# An antibody Fv against a bacterial nucleotidyl transferase domain

An aspartate in a loop of the target sits among histidine, tyrosine and arginine side chains of the starting antibody, held from both chains at once. The target is a bacterial polymerase nucleotidyl transferase domain-containing protein, possibly a single domain of it, and the binder is an antibody Fv. All structures and binding effects described here are computed predictions, not measurements.

Target sequence: MIVKLNIDKNKLDKFCKENNIKKLSFFGSILTDKFTDASDIDILVEFKKDHKPGFLGMAKMERELSEFLNIKIDLKTIEELSQHIRESIVQEAEVKYG

Starting design: VH: EVQLVESGGGLVQPGGSLRLSCAASGFTINGRFMHWVRQAPGKGLEWVASINLIGDKTYYADSVKGRFTISADTSKNTAYLQMNSLRAEDTAVYYCARYQRTPGGYSAYWGQGTLVTVSS VL: DIQMTQSPSSLSASVGDRVTITCRASQSVDVEVAWYQQKPGKAPKLLIYSTTILQSGVPSRFSGSRSGTDFTLTISSLQPEDFATYYCQQIGNPHRTFGQGTKVEIK

Modelled complex:
Amino acid sequence: MIVKLNIDKNKLDKFCKENNIKKLSFFGSILTDKFTDASDIDILVEFKKDHKPGFLGMAKMERELSEFLNIKIDLKTIEELSQHIRESIVQEAEVKYG
Amino acid sequence: EVQLVESGGGLVQPGGSLRLSCAASGFTINGRFMHWVRQAPGKGLEWVASINLIGDKTYYADSVKGRFTISADTSKNTAYLQMNSLRAEDTAVYYCARYQRTPGGYSAYWGQGTLVTVSS
Amino acid sequence: DIQMTQSPSSLSASVGDRVTITCRASQSVDVEVAWYQQKPGKAPKLLIYSTTILQSGVPSRFSGSRSGTDFTLTISSLQPEDFATYYCQQIGNPHRTFGQGTKVEIK
């Protein structure tokens, strides 16, 4: 399913550059028929080498992205994904930056 | 300020057609969900149809599937409900609604409703 | 479609009473509930979303809970403005079905 979320591309590009994001993708229910307007949006983020933020930095980034999109975001890194589903999630994710 | 305004209701004969409009202001419908809910006189609420403009998907209650079509024109910021093969049991006030899970909670807005009467 | 079976269909109560309204979902997976209050001639008003979360501006006497497939709206001490019809709605998947409604009347 192609995600047609109304995203200001200039704002997304600026956000990603400022936060040292290499790649940003949608994954999870937003790509399926189970997604609803009560759902969180799952976003997978990869950082540039040696620029991965700590726990508080991730939480701040998640909050800022949620406010920018005005939708509740669940921000994840590849390492946070279960090993059993990691490869399929990355392969099926819809890339929006990078 | 978010507002939803329904229009297009009226009296129509069985087997006829009618198109309802839901004009939105205060937000853009593109990248969102929009819903139609109806209420027959003296009866409860019934979900009719939804459109997911994020993934271009539509959903219908069994009672209207094949007869009703939900759509949107994002350039006019308006959702529509095309109602064909109307029956007496379709008589109701039709509401459009918008819900959105946001970081601050859950945003819920309803229009004022438009009356559709299906009668000989 | 997930069916929402709401009970009771009506009840009579006095100001100050504790009122409990139940919706039973036809399945346990992919179900979340919103609760609405509707007064005659008005559009419904959202009270509870995501089963337990009180909408902003709604009095704290309203609460929502879940046990398995049973979802409950509770009014801890009924007030005069609470005499209305209440609906649950399934919001956990795209088929947003409503319960049949519960009319709360003055005794």

Residues are numbered sequentially along each chain, not by an antibody convention. The aspartate is target D37, which makes a hydrogen bond with heavy-chain H35, a salt bridge with light-chain R96 and close contact with heavy-chain Y99. Its loop also carries target D33, F35, A38 and D40. The target's N-terminal stretch flanks it on one side, and the segment from S66 to K72 on the other.

Each mutant carries one or two swaps chosen by a script and is compared with the running best, which at first is the starting design.

## The heavy chain along the acidic loop

Against the running best, heavy-chain K57E/A108Y likely loses on binding. K57, in CDR-H2, lies against target M1 and forms a salt bridge with target D33, while A108, in CDR-H3, has no lasting contact with the target. The mutant cannot be placed reliably on the target. A glutamate facing an aspartate would turn attraction into repulsion, but the bulky tyrosine may also contribute, and the two effects cannot be separated.

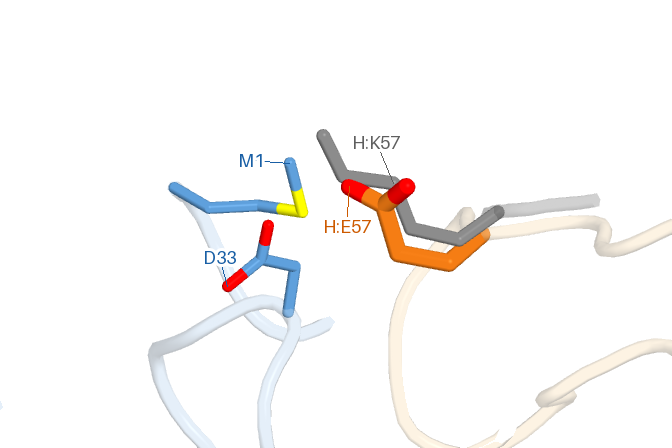
Heavy-chain K57E near target M1 and D33, with the old side chain in gray, the new one in orange and target residues in blue. Only one of the repeated predictions is pictured each time, with dashes for its possible hydrogen bonds; the description keeps to bonds found in a majority of the models.

Heavy-chain F33Q in the binder likely makes a poorer binder than the running best. The ring of F33, in CDR-H1, rests on target F35, T36 and D37. With glutamine, the modelled binding arrangement becomes uncertain. A flexible polar amide is probably a poor substitute for a flat nonpolar surface over this stretch.

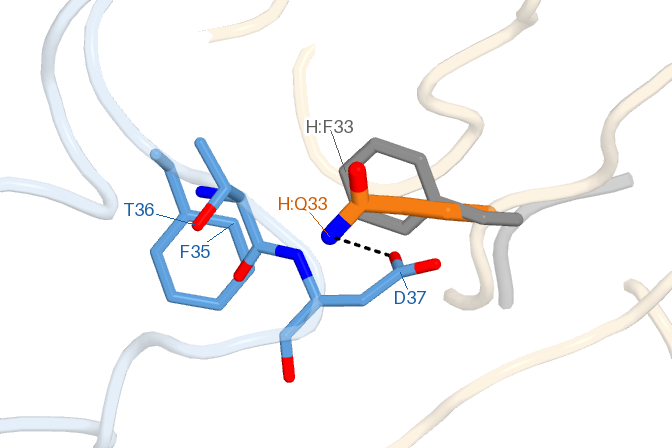
Heavy-chain F33Q beside target F35, T36 and D37.

In comparison to the running best, the binder carrying heavy-chain F33R/I54V shows a predicted loss of affinity. Besides replacing the same ring, this mutant shortens I54 in CDR-H2, which touches target L5, I30 and F35 and makes a backbone hydrogen bond with target K4. No dependable complex emerges. Loss of the ring is the natural suspect after the glutamine result, though neither swap is tested alone.

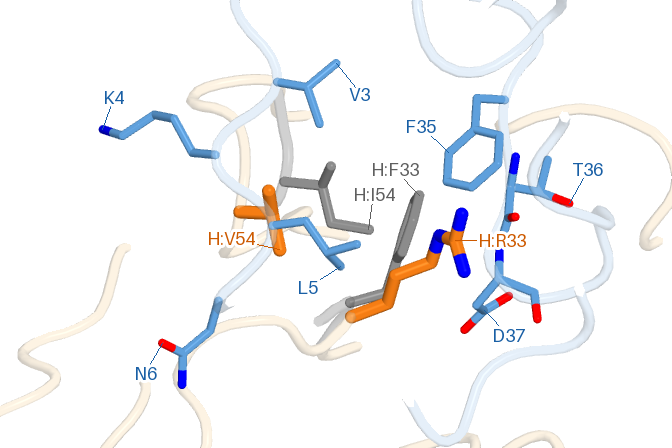
Heavy-chain F33R/I54V laid onto the earlier design's pose, with target V3 to N6 and F35 to D37.

In this binder, heavy-chain L53E/R101M is predicted to reduce binding. L53, in CDR-H2, only grazes target K4. R101, in CDR-H3, does much more: it makes a backbone hydrogen bond with target D37, lies along target A38 and K72, and forms a salt bridge with target D40, despite the like charge of K72 nearby. Methionine keeps much of the length but cannot make that bridge. This may explain the loss, but the mutant's position on the target is unresolved and L53E could share the blame.

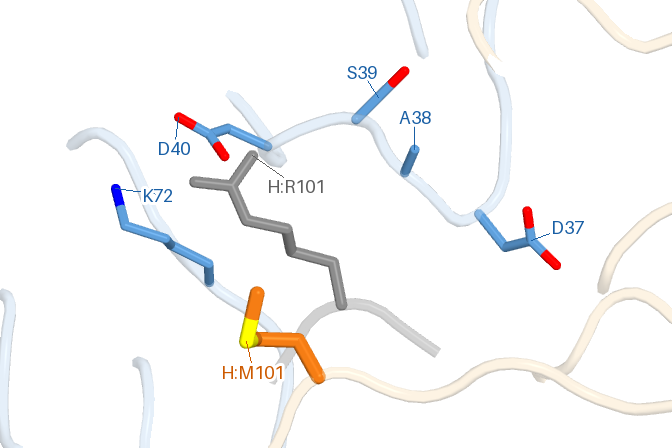
Heavy-chain R101M laid onto the earlier design's pose, with target D37 to D40 and K72.

## The tip of CDR-H2

Against the running best, still the starting design, heavy-chain G55R likely wins on binding. Glycine has no side chain and only brushes target M1 and I2. The arginine lies against target I2 and T32, donates hydrogen bonds to the backbone of target L31 and T32, and forms a salt bridge with target D33. Its guanidinium group can serve backbone carbonyls and a carboxylate together, which plausibly accounts for the gain. G55R is carried forward.

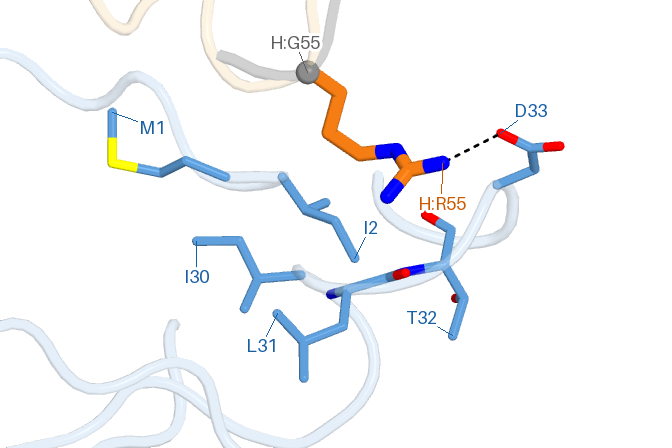
Heavy-chain G55R with target M1, I2 and I30 to D33.

Heavy-chain I54V with light-chain T51A gives what is likely a better binder than the running best. Valine keeps the backbone hydrogen bond to target K4 and the contacts with target I30 and F35. It also touches target L5, which the isoleucine no longer reaches in the running best. Light-chain position 51, in CDR-L2, stays clear of the target as either residue. Elsewhere, light-chain E32 meets target A38, and heavy-chain R55 leaves target I2.

The smaller branched side chain may seat more easily among these nonpolar residues, but neither swap can take the credit alone. Valine is at least tolerated, which strengthens the suspicion of F33R in the earlier pair. Both swaps join the running best.

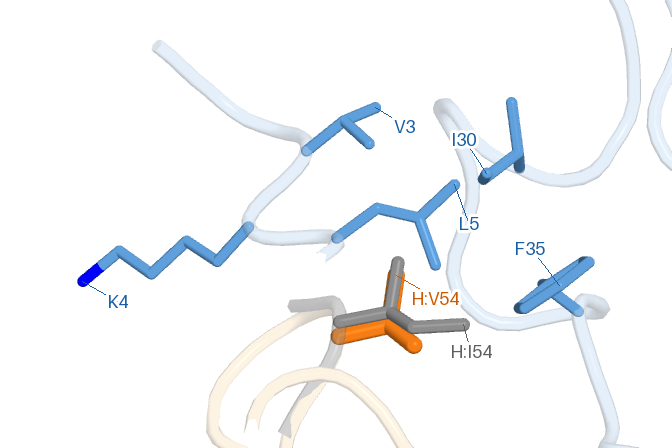
Heavy-chain I54V with target V3, K4, L5, I30 and F35.

## Heavy-chain contacts across the site

In comparison to the running best, the binder carrying heavy-chain R32Y shows a large predicted loss of affinity. R32, in CDR-H1, makes a hydrogen bond to the backbone of target L69, at the end of a helix, and leans on target I71. With tyrosine, no trustworthy binding geometry is found. Carbonyls at a helix end suit a long, positively charged donor, and a rigid phenol probably cannot take over that role.

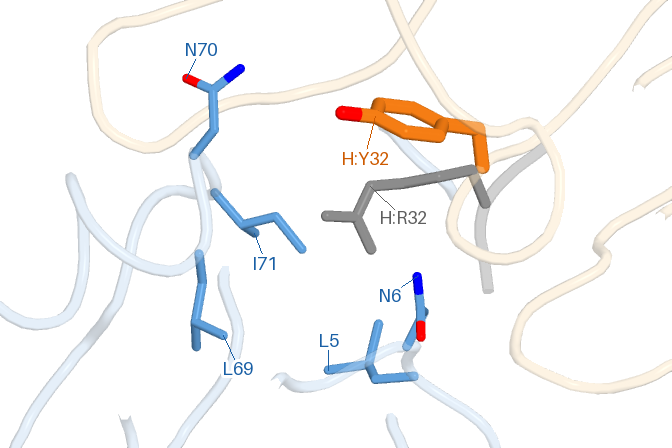
Heavy-chain R32Y laid onto the earlier design's pose, with target L5, N6 and L69 to I71.

In this binder, heavy-chain F33H is expected to reduce binding. Histidine covers the same target residues as phenylalanine, F35, T36 and D37, while light-chain E32 loses touch with target A38. A ring thus appears enough to preserve the arrangement, but a smaller, more polar one probably gains less from being buried.

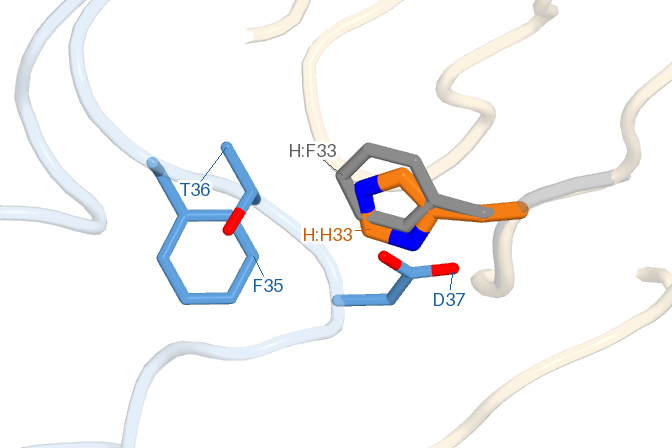
Heavy-chain F33H against target F35, T36 and D37.

Against the running best, heavy-chain T102V likely loses on binding. Both side chains, of nearly the same shape, only skim target N70, I71 and K72. The contacts do not explain the loss, though the threonine hydroxyl may matter to the conformation or hydration of CDR-H3.

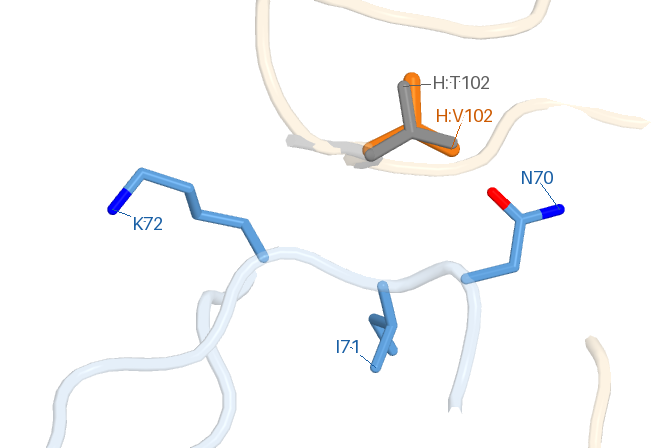
Heavy-chain T102V near target N70, I71 and K72.

Heavy-chain G31K/F33K likely makes a much poorer binder than the running best. G31, in CDR-H1, passes lightly by target K4, L5 and N6, so a lysine there could crowd them and bring like charges together. The other lysine replaces the ring over target F35 to D37. The mutant has no well-defined placement, leaving both explanations open. Still, every mutant that puts a more polar residue at heavy-chain position 33 is predicted to bind less well.

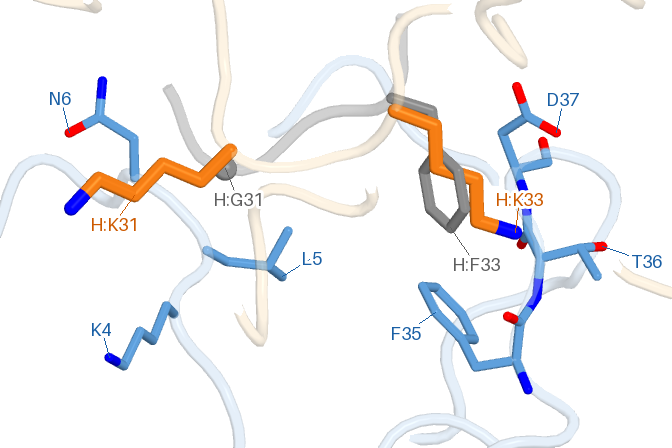
Heavy-chain G31K/F33K laid onto the earlier design's pose, with target K4 to N6 and F35 to D37.

In comparison to the running best, the binder carrying heavy-chain R55Y/K57Y shows a steep fall in computed affinity. Both original residues form salt bridges with target D33, and R55 also bonds to the backbone of target L31 and T32. The tyrosines remove both positive charges, and the complex can no longer be modelled with confidence. The result suggests that this patch needs a cation, without showing which one matters more.

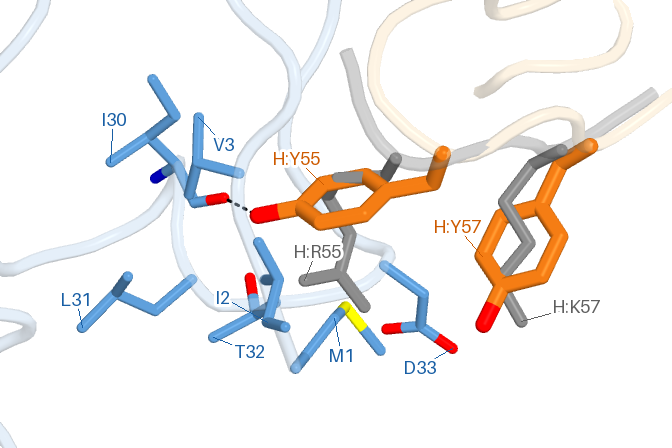
Heavy-chain R55Y/K57Y with target M1 to V3 and I30 to D33.

## CDR-L3 and target A38

In this binder, heavy-chain T28A with light-chain I91R is predicted to reduce binding sharply. T28, in CDR-H1, has a glancing contact with target N6, and I91, in CDR-L3, sits against target A38. Neither replacement keeps a consistent hold on the target. Light-chain E32 also parts from target A38, and light-chain P94 from target T36. A long charged side chain may fit badly beside the alanine's methyl group and disturb its neighbours, although T28A cannot be cleared.

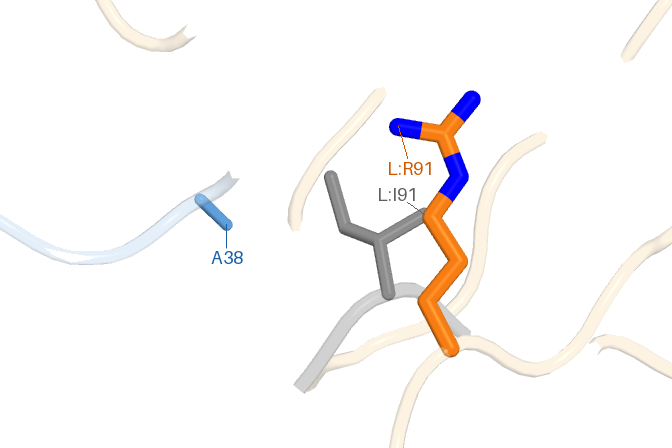
Light-chain I91R near target A38.

Against the running best, light-chain I91A likely wins on binding. Alanine makes only faint contact with target T36 and A38, where isoleucine presses on A38. Heavy-chain R55 regains target I2, while heavy-chain K57 loses its bridge to target D33 and light-chain E32 leaves target A38. These contacts do not readily explain a gain. Less bulk may let the target loop settle more comfortably, which would also fit the arginine result. I91A is carried forward.

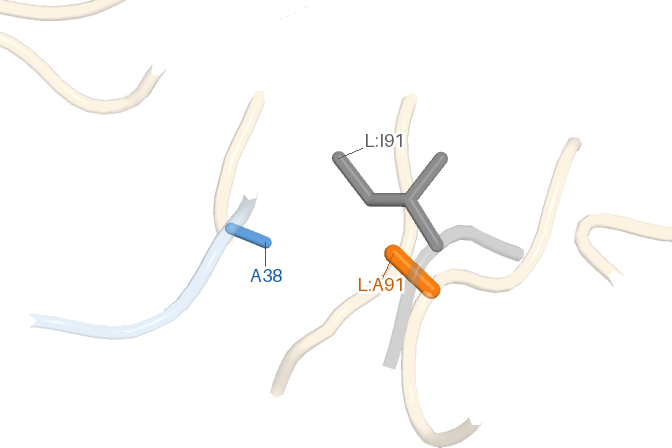
Light-chain I91A near target A38.

## The flanking aspartates, target D40 and D33

Heavy-chain R101S likely makes a far poorer binder than the running best. Here R101 has backbone hydrogen bonds with target D37 and K72, rests along target A38 and K72, and pairs with target D40. Serine retains only the backbone bond to K72. This single swap isolates the arginine's importance, and its reach and charge apparently outweigh any repulsion from the target lysine.

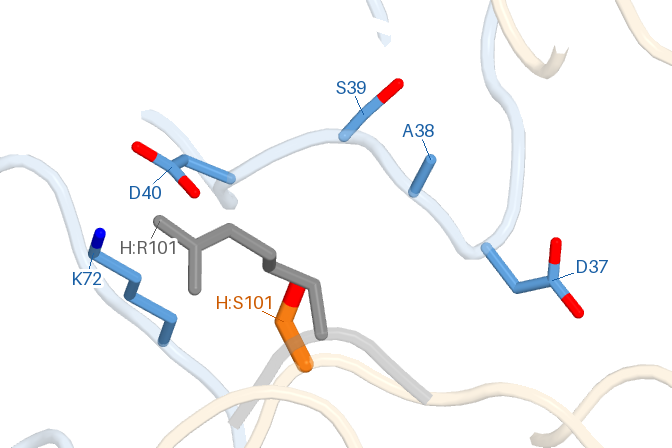
Heavy-chain R101S with target D37 to D40 and K72.

In comparison to the running best, the binder carrying heavy-chain R55L shows a large expected loss of affinity. R55 touches target I2 and T32, bonds to the backbone of target I30, L31 and T32, and pairs with target D33. Leucine instead lies against target M1 and V3 and makes none of those polar links. Taken with the glycine and tyrosine results, this suggests that bulk is no replacement for the guanidinium group.

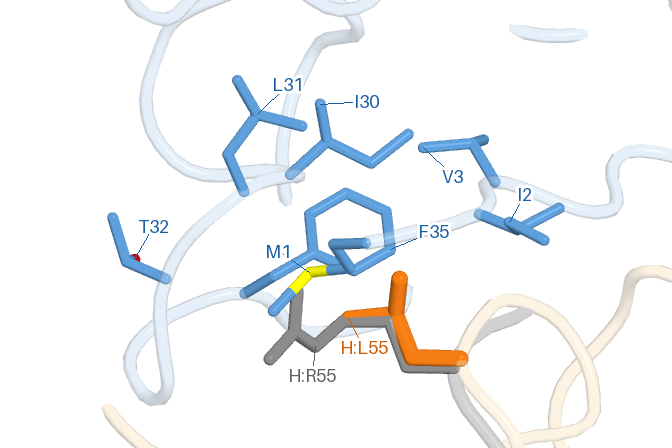
Heavy-chain R55L with target M1 to V3, I30 to T32 and F35.

In this binder, heavy-chain T28I/R101V greatly reduces predicted binding. Isoleucine grazes target N6 just as threonine does. Valine keeps the contacts with target A38 and K72 and the backbone bond to K72, but loses the D40 salt bridge and the backbone bond to D37. Heavy-chain Q100 gains a hydrogen bond to the backbone of target N70, and heavy-chain N30 leaves target N6. Since R101S is so costly alone, the missing arginine is the likelier cause: neither methionine, serine nor valine offers D40 a charge.

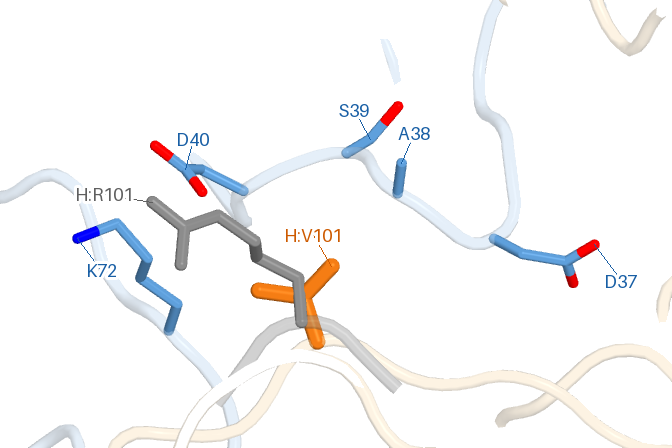
Heavy-chain R101V with target D37 to D40 and K72.

Against the running best, light-chain P94H likely loses heavily on binding. Histidine keeps the proline's contact with target T36 and adds a hydrogen bond to the backbone of target D33, and heavy-chain Y59 also bonds to D33. However, heavy-chain R55 loses its salt bridge with D33 and its contact with target I2, and heavy-chain V54 leaves target L5. The new bonds seem to come at the expense of more valuable ones across the interface, and CDR-L3 may also miss the proline's rigidity.

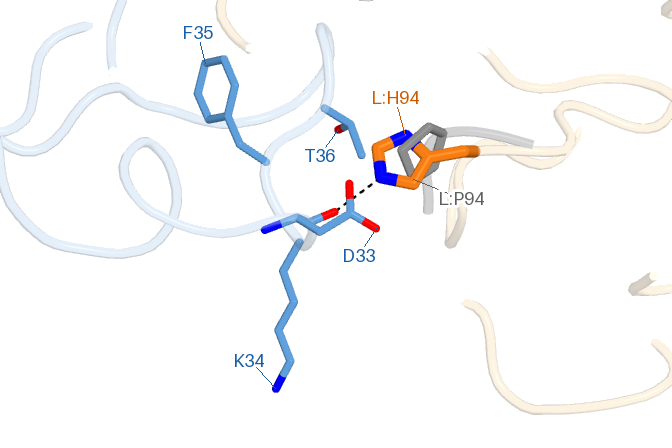
Light-chain P94H with target D33 to T36.

## The interface as a whole

The best design overall carries heavy-chain I54V/G55R and light-chain T51A/I91A. It is predicted to bind far better than the starting design, and its modelled interface is moderately confident.

Final design: VH: EVQLVESGGGLVQPGGSLRLSCAASGFTINGRFMHWVRQAPGKGLEWVASINLVRDKTYYADSVKGRFTISADTSKNTAYLQMNSLRAEDTAVYYCARYQRTPGGYSAYWGQGTLVTVSS VL: DIQMTQSPSSLSASVGDRVTITCRASQSVDVEVAWYQQKPGKAPKLLIYSATILQSGVPSRFSGSRSGTDFTLTISSLQPEDFATYYCQQAGNPHRTFGQGTKVEIK

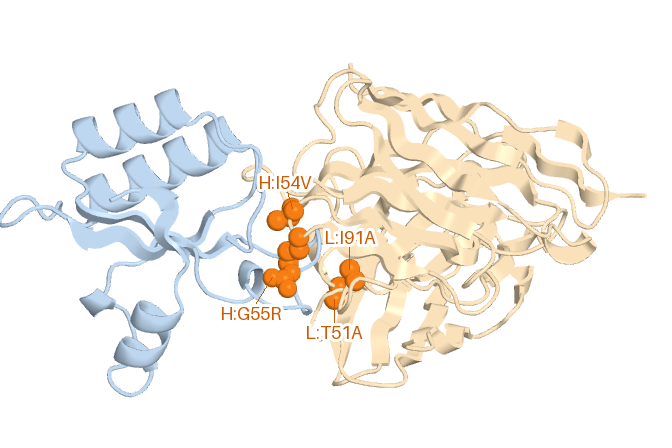
The whole final complex, with the target in pale blue, the binder in pale orange and the side chains that differ from the start as orange spheres.

The predictions favor a binder that meets the target's acidic loop with well-placed arginines. Heavy-chain R55 serves target D33 and the backbone just before it, and heavy-chain R101 serves target D40. Heavy-chain R32 supplies a further donor to the backbone of target L69. Target D37 remains held by light-chain R96 and heavy-chain H35 and Y99, although no mutant tests those residues.

Between these polar anchors, the predictions favor nonpolar side chains of suitable size: phenylalanine at heavy-chain 33 over target F35 to D37, a branched residue such as valine at heavy-chain 54, a small alanine at light-chain 91 and proline at light-chain 94. They also favor keeping heavy-chain T102, for reasons the contacts leave unclear. They argue against neutral replacements for the anchoring heavy-chain arginines, polar residues at heavy-chain 33, probably a long charged side chain beside target A38, and new hydrogen bonds that displace the arginine from target D33.